Side-chain chemistry at a minibinder interface with Ycf54

A surface that mixes oily and charged groups poses a double problem. A binder must cover the nonpolar side chains closely enough to displace water, while leaving each nearby charge either solvated or suitably paired. The site examined here, on Ycf54 from the red algal class Florideophyceae, was of this kind: a mostly helical surface on which aromatic and aliphatic residues lay among glutamates, lysines and arginines.

Target sequence: MTTYYFAIASQDFLLYEEPLEEVLRERINHYKNIEKMIDFWLVPNPSFINAPEMKHIRKQLVKPSVAILSSNPKFIEWIKLRFGFVLTGQFESSITDISNICNSAALEKIN

Starting binder sequence: PPPDVSPDVSPEEILRQMAAMLAEEGDPLSPEEILRLVELDTEESYRRYRDIMRRFRRWLRKNYGIDWQ

Co-folded model of the target and the binder:
Amino acid sequence: MTTYYFAIASQDFLLYEEPLEEVLRERINHYKNIEKMIDFWLVPNPSFINAPEMKHIRKQLVKPSVAILSSNPKFIEWIKLRFGFVLTGQFESSITDISNICNSAALEKIN
Amino acid sequence: PPPDVSPDVSPEEILRQMAAMLAEEGDPLSPEEILRLVELDTEESYRRYRDIMRRFRRWLRKNYGIDWQ
Repeated sequence: MTTYYFAIASQDFLLYEEPLEEVLRERINHYKNIEKMIDFWLVPNPSFINAPEMKHIRKQLVKPSVAILSSNPKFIEWIKLRFGFVLTGQFESSITDISNICNSAALEKIN
Repeated sequence: PPPDVSPDVSPEEILRQMAAMLAEEGDPLSPEEILRLVELDTEESYRRYRDIMRRFRRWLRKNYGIDWQ
């Protein structure tokens, strides 16, 4: 079991008002240049937010949402500083389950 | 030395650099006070924080030629 951290807000805010995809693309390119494994994912309409323990976050999300997910809490903290108007949280999951949950094709679409 | 805003920079260092910018501009806030604005999650605190971010990007461009995204 691994702790995963997330930042979440509306798609309108993160994808259209703010340049999240470009910021993540720049980060992906940097990781590739230094041969670092990608440890974050863009997760549109995240199903993990539907869990009972996420009710307090879900109540604040009235529009279609998108999450940034990572095993690195400092990266999610950086995201909160960069964008400001996001909700953050965490949950426990296995690596196998997280691959299925995150739909890893979302990272490939950012490229 | 030029401020570090590389993808590897820590959140703490970003806050320290924003605080340095604000002190230079005559509106000092500590790194901890800036973080509190981010964590309050009110419409007013968000607007104040977005103003700080816009000033920080301008300050980086004007003083160091850094175009931080």

The binder was a 69-residue protein with three helices. Each variant was made from the best design so far and compared with it, and every swap refers to a binder position. Nothing was measured in a laboratory; structures and outcomes alike were computed predictions.

(1) Predicted binding after R50Q was about the same. In the binder's third helix, Arg50 had formed a salt bridge with target Glu18 while lying near the like charge of target Arg82. Glutamine only grazed the target's Glu18 and Phe83. Removing an attraction and a repulsion together may have left little net change. The starting design was retained.

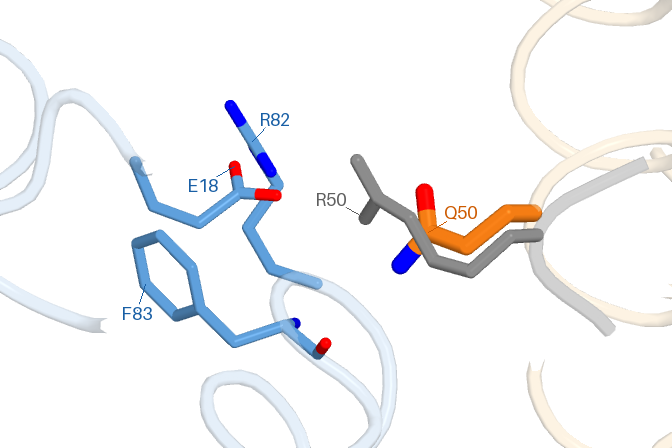
The R50Q swap beside target Glu18, Arg82 and Phe83, with the old side chain in gray, the new one in orange and target residues in blue. These views use one predicted model apiece and draw its polar contacts as dashes; the text follows the consensus of the predictions, so the two can differ.

(2) Together, P7L and P11R were expected to weaken the complex greatly. Pro7, in the binder's opening loop, had rested against target Arg27 and His30 and hydrogen-bonded to that arginine through its backbone. Binder Pro11, in the first helix, had covered target Glu77 and Trp78. The variant could not be placed reliably, so its contacts were unknown. Lost proline rigidity or added bulk could have been responsible, and neither swap was kept.

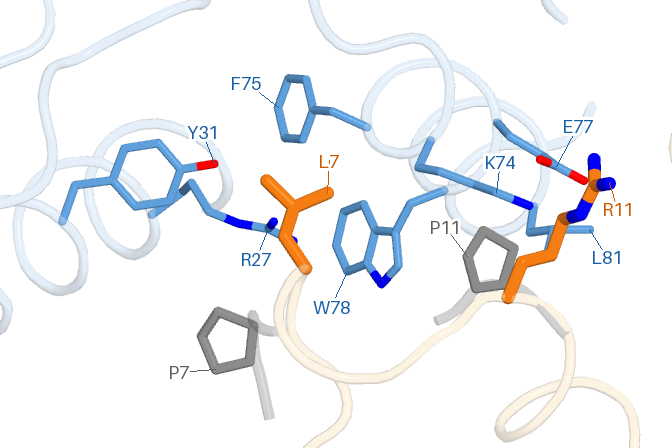
P7L and P11R laid onto the earlier design's pose, near target residues including Arg27, Glu77 and Trp78.

(3) With V9M and Y49F in place, the modelled binder appeared to underperform the best design so far. Binder Val9, in the opening loop, had only brushed target Trp78. Binder Tyr49, in the third helix, had lain against target Leu81 and Gly84 and hydrogen-bonded to the leucine's backbone. Phenylalanine lacks the hydroxyl for that bond, but with two changes and no trustworthy pose, the cause was left open. Both swaps were dropped.

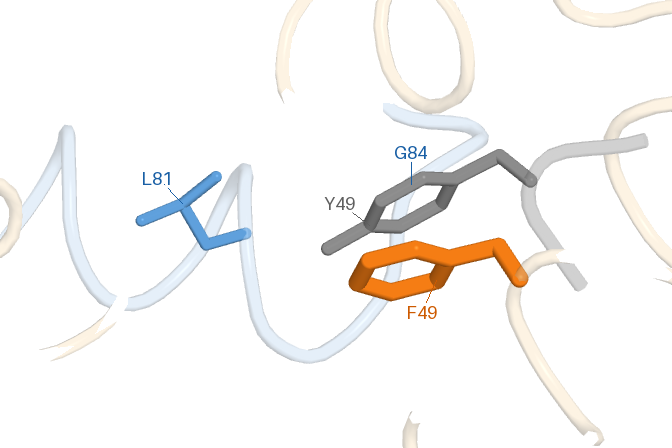
The Y49F swap beside target Leu81 and Gly84.

(4) Under V9L, the computed affinity hardly moved. The valine's glancing contact with target Trp78 disappeared, and leucine found no lasting partner. Nearby, binder Pro7 and Ile14 met that tryptophan, and binder Asp8 gained a salt bridge to target Arg27, while Pro7 lost its hydrogen bond to target Arg27 and its contact with target His30. The loop seemed to have traded contacts of similar worth, and Val9 stayed.

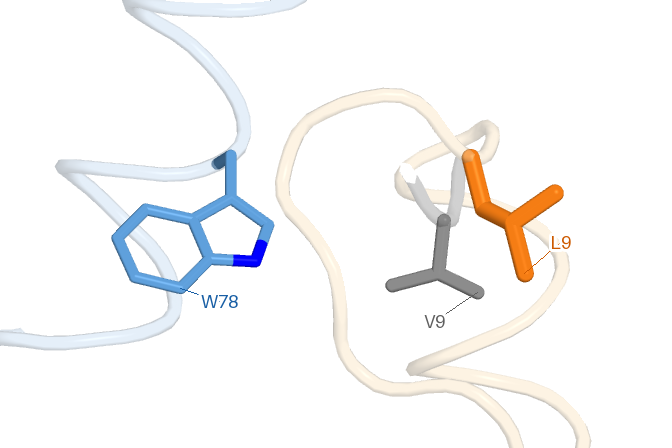
The V9L swap near target Trp78.

(5) The D8A variant's predicted binding fell short of the best design so far. Asp8, in the binder's opening loop, had both touched and hydrogen-bonded to target His30. A methyl group cannot accept a hydrogen bond, so alanine plausibly cost the loop a polar anchor, although the resulting pose was too uncertain to confirm this. The aspartate was retained.

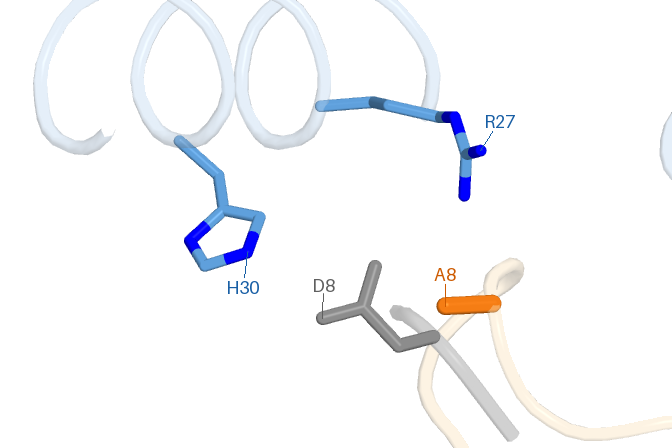
The D8A swap beside target Arg27 and His30.

(6) Binding after D41N and Y46E was predicted to be stronger. Binder Asp41, in the loop before the third helix, had formed a salt bridge with target Lys80, whereas asparagine made no persistent contact. Within that helix, Tyr46 had covered target Phe13, Gly84 and Phe85, of which glutamate kept only Phe85. Elsewhere, binder Ile14 reached target Leu81, and binder Arg50 settled against target Phe85, leaving the charges of target Glu18 and Arg82. The new packing may have outweighed the losses, though neither swap could be credited alone. Both were carried forward.

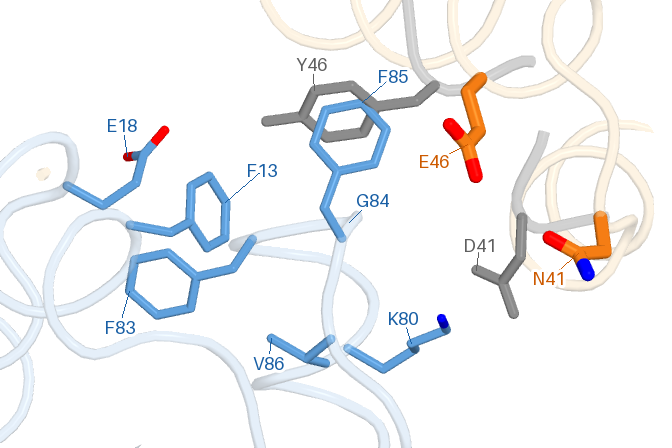
Y46E and D41N among target residues including Phe13, Lys80, Gly84 and Phe85.

(7) L15F was expected to leave the strength of the complex essentially unchanged. Leucine and phenylalanine at this first-helix position both lay against target Leu81, which suggested room for either nonpolar shape. Among other shifts, a salt bridge formed between binder Arg50 and target Glu17, while that between binder Glu12 and target Lys74 was lost. The swap was not adopted.

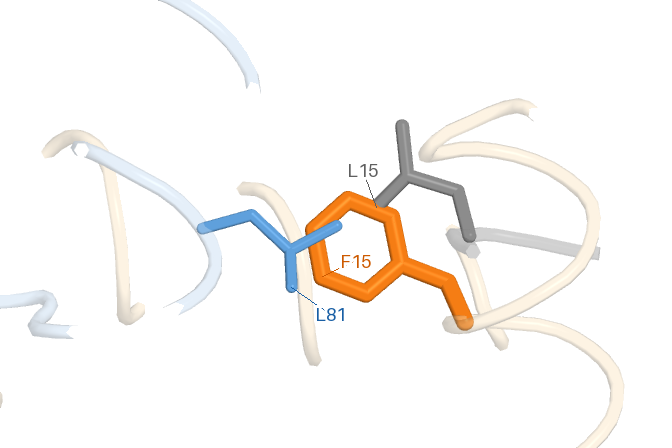
The L15F swap beside target Leu81.

(8) With V38F in place, the binder was predicted to bind far more weakly than the best design so far. Val38, in the binder's second helix, had fitted against target Lys80 and Leu81. Phenylalanine touched only the leucine, and binder Asp8 also lost its packing against target His30. The ring was probably too large for the space and disturbed how the binder sat. Valine was kept.

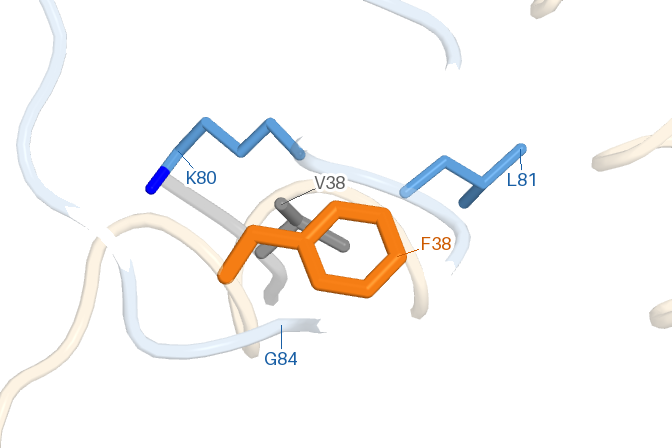
The V38F swap beside target Lys80, Leu81 and Gly84.

(9) Under Y49V, the modelled affinity dropped sharply. The binder's tyrosine had reached from the third helix to cover target Leu81 and Gly84 and to bond with the leucine's backbone. Valine merely skimmed target Gly84. A short side chain with no hydroxyl apparently could not replace this combination of reach and hydrogen bonding, and Tyr49 remained.

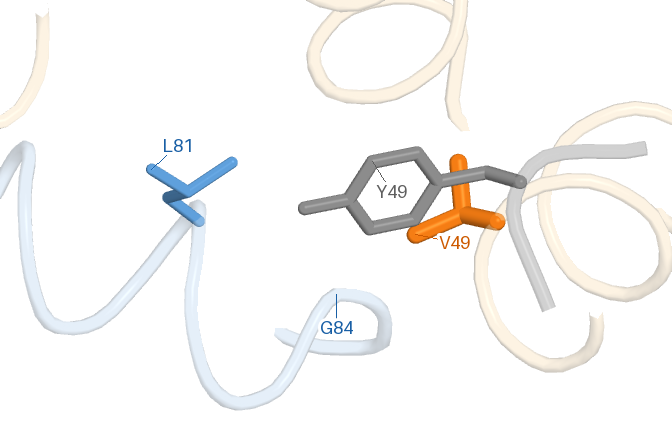
The Y49V swap beside target Leu81 and Gly84.

(10) The variant carrying L35F and W68L trailed the best design so far in computed binding. In the binder's second helix, phenylalanine turned a marginal contact with target Leu81 into close packing. In its tail, Trp68 had lain against target Trp78 and Arg82, and leucine held neither. Binder Arg50 also regained its salt bridge to target Glu18. Losing the broad indole ring may have outweighed these gains, but the swaps were not tested separately. Both were discarded.

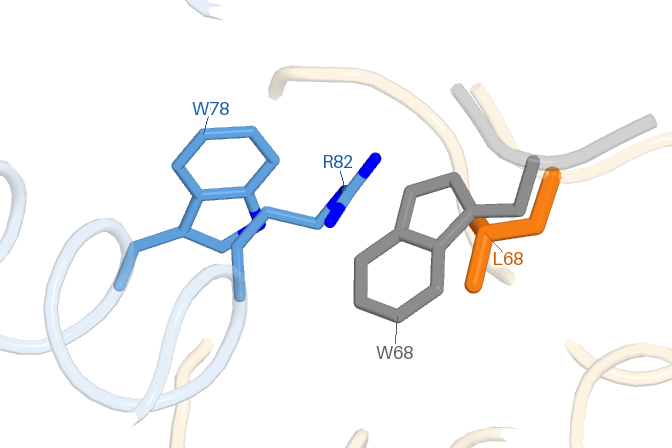
The W68L swap near target Trp78 and Arg82.

(11) Predicted binding after N63D was stronger. Neither asparagine nor aspartate at this position in the binder's third helix made sustained contact with the target, so the contacts did not explain the result. A longer-range electrostatic effect or a change within the binder was possible. The swap was carried forward with D41N and Y46E.

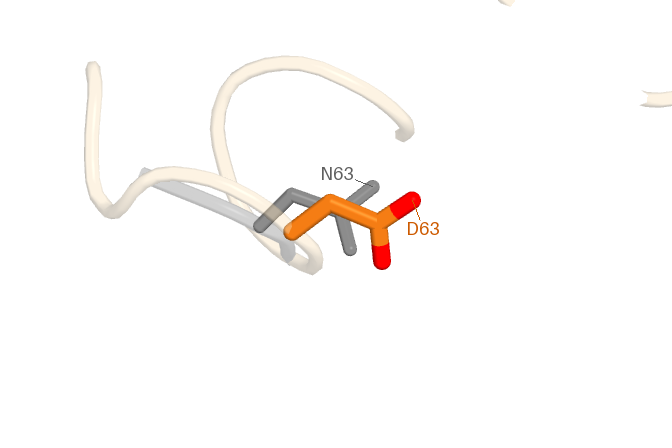
The N63D swap, with no target residue close enough to be drawn.

(12) Y49V, repeated on the design that now held Asp63, was expected to weaken the complex. The hydrogen bond to the backbone of target Leu81 was again lost, and valine scarcely reached that residue. Binder Met18 and Met53 now met the same leucine, yet this additional nonpolar contact did not appear to make up for the tyrosine. The swap was again set aside.

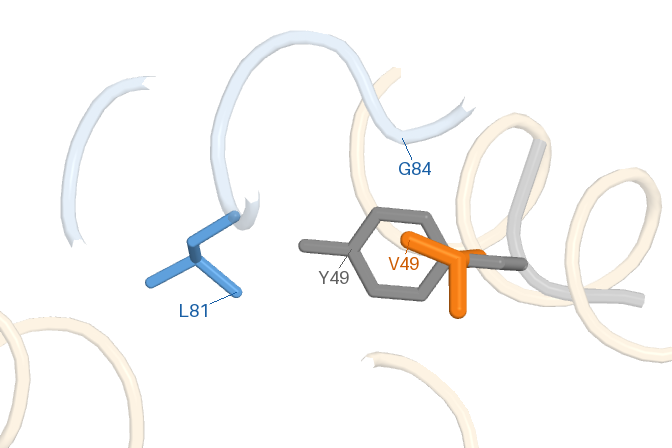
Y49V in the Asp63 design, beside target Leu81 and Gly84.

(13) With R57W in place, the binder appeared to lag behind the best design so far in predicted affinity. Binder Arg57, in the third helix, had sat close to the like charge of target Arg82, and tryptophan packed against that residue instead. Exchanging a repulsion for packing would ordinarily seem helpful, so the contacts did not account for the decline. The arginine stayed.

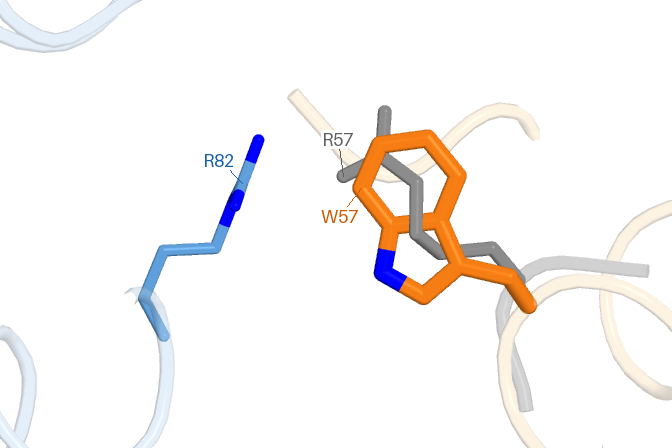
The R57W swap beside target Arg82.

(14) Under E46D, the computed affinity held roughly steady. The shorter acid in the binder's third helix still lay against target Phe85, and binder Gln69 gained a contact with target Glu26. With the charge and local packing preserved, one methylene group seemed to matter little. Glu46 was retained.

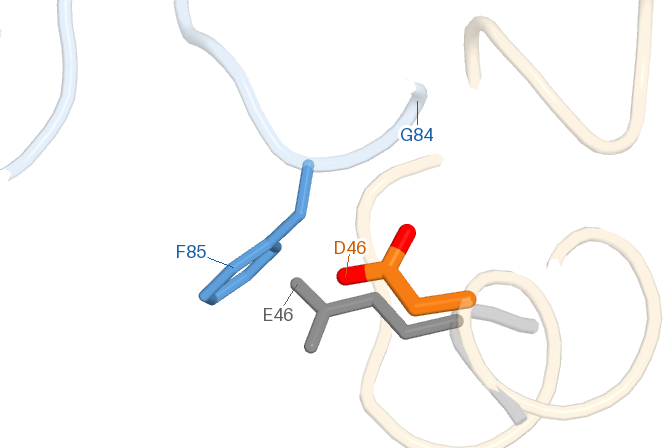
The E46D swap beside target Gly84 and Phe85.

(15) The predicted binding of the variant with V38L and Y49P fell far below that of the best design so far. Binder Val38 and Tyr49 had both contacted target Leu81, along with target Lys80 and Gly84 respectively, and no dependable pose emerged without them. Proline could not supply the tyrosine's hydrogen bond and may have distorted the third helix, while leucine may have crowded the valine's space. Their shares could not be separated, and neither was kept.

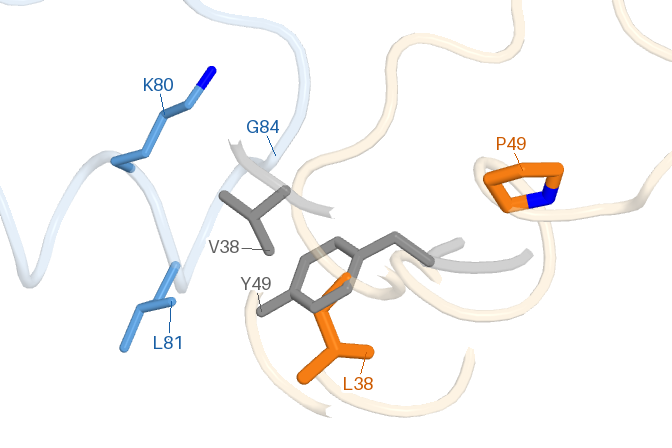
V38L and Y49P laid onto the earlier design's pose, beside target Lys80, Leu81 and Gly84.

(16) Binding after I14L was computed to be stronger. Both isomers, in the binder's first helix, rested on target Leu81. The gain came even though binder Met53 lost contact with target Arg82, and binder Trp68 with target Trp78. Leucine branches farther from the backbone and generally suits helices better, so improved fit or helix stability was plausible, but the contacts alone showed no cause. The swap was carried forward.

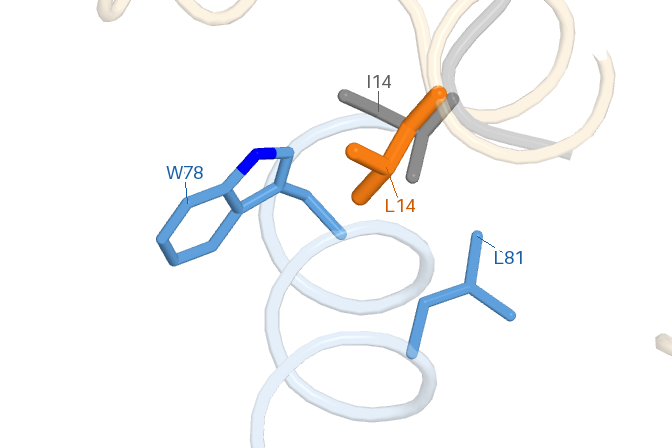
The I14L swap beside target Trp78 and Leu81.

(17) Y49F, this time alone, was expected to weaken the complex greatly. The binder's phenylalanine still covered target Leu81 and Gly84, but the hydrogen bond to the leucine's backbone was gone. Because only a hydroxyl had been removed, this was the clearest evidence that the bond mattered, perhaps because the ring otherwise shielded a polar backbone group without pairing it. The same loss could have contributed in variant 3. Tyr49 was kept.

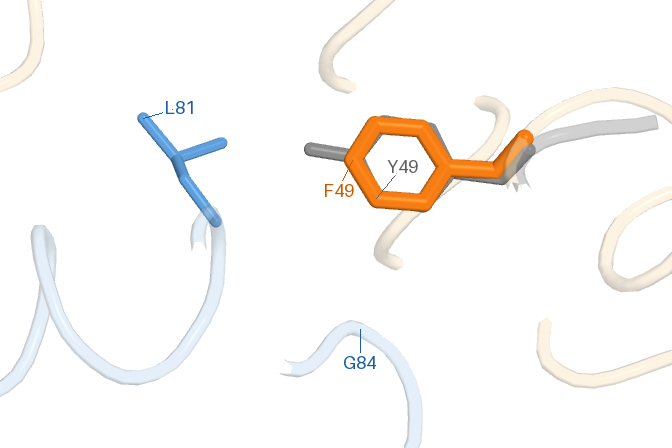
The single Y49F swap beside target Leu81 and Gly84.

(18) With E12D in place, the modelled binder appeared to match the best design so far. Binder Glu12, in the first helix, had formed a salt bridge with target Lys74 while lying near the like charge of target Glu77. The shorter aspartate engaged neither, so the lost attraction and repulsion may have cancelled. Binder Met53 also returned to target Arg82. The swap was not adopted.

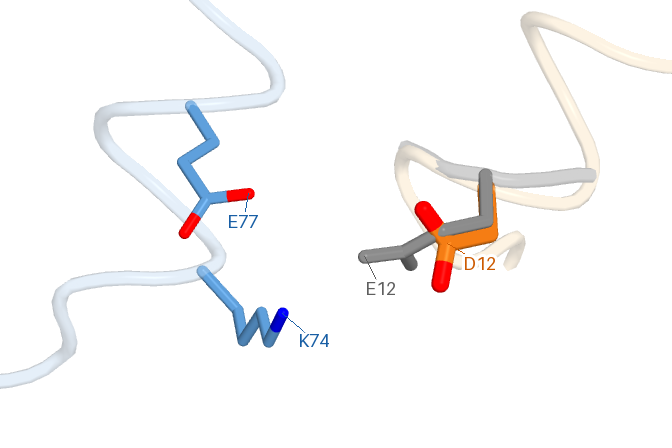
The E12D swap near target Lys74 and Glu77.

(19) Under R50L, the predicted affinity was little changed. Binder Arg50 had by then formed salt bridges with target Glu17 and Glu18 and leaned on target Phe85, whereas leucine only brushed target Glu18 and Phe83. Restored contacts of binder Met53 with target Arg82, and of binder Trp68 with target Trp78, may have compensated. Taken with R50Q, the result suggested that these ion pairs added little overall, as is common where water competes for charges. Arg50 stayed.

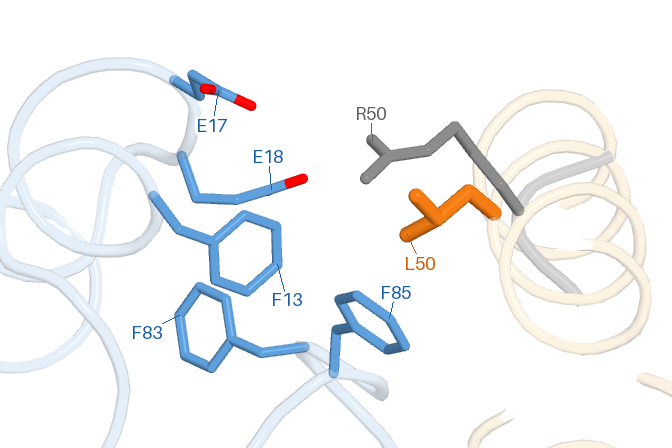
The R50L swap among target Phe13, Glu17, Glu18, Phe83 and Phe85.

The best design overall was variant 16, which combined I14L, D41N, Y46E and N63D. It was predicted to bind far more strongly than the starting design, and its interface was modelled with confidence.

Final binder sequence: PPPDVSPDVSPEELLRQMAAMLAEEGDPLSPEEILRLVELNTEESERRYRDIMRRFRRWLRKDYGIDWQ

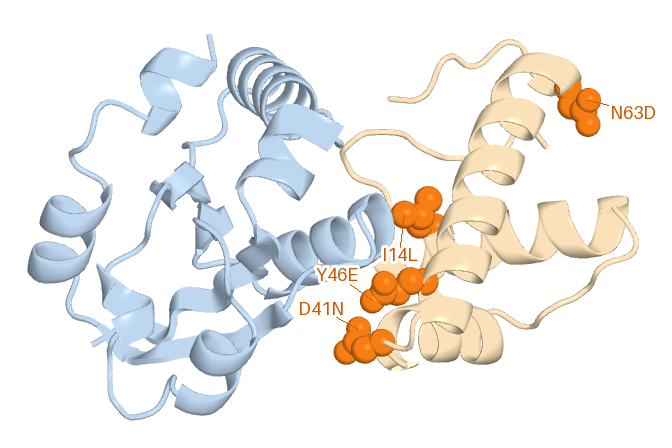
The whole final complex, with the target in pale blue, the binder in pale orange and the side chains that differ from the start as orange spheres.

Taken together, the predictions favored a binder organized around target Leu81. The clearest preference was for tyrosine at binder position 49, with its ring on target Leu81 and Gly84 and its hydroxyl bonded to the leucine's backbone. Around the same leucine, they favored a compact valine at binder position 38, leucine over isoleucine at 14, and either leucine or phenylalanine at 15. Farther out, they favored binder Asp8 as a partner for target His30, and arginine over tryptophan at binder position 57. Support for binder Pro7, Pro11 and Trp68 came only from paired swaps, as did that for Asn41 with Glu46, where aspartate could replace the glutamate. Binder Asp63 was preferred without any direct contact.

The changes to avoid, on these predictions, were removing the hydroxyl or ring of binder Tyr49, placing a bulky aromatic at position 38, and trimming Asp8 to alanine. The salt bridges from binder positions 12 and 50 could each be given up at little predicted cost, so the computed preference was chiefly for well-sized nonpolar packing secured by specific hydrogen bonds.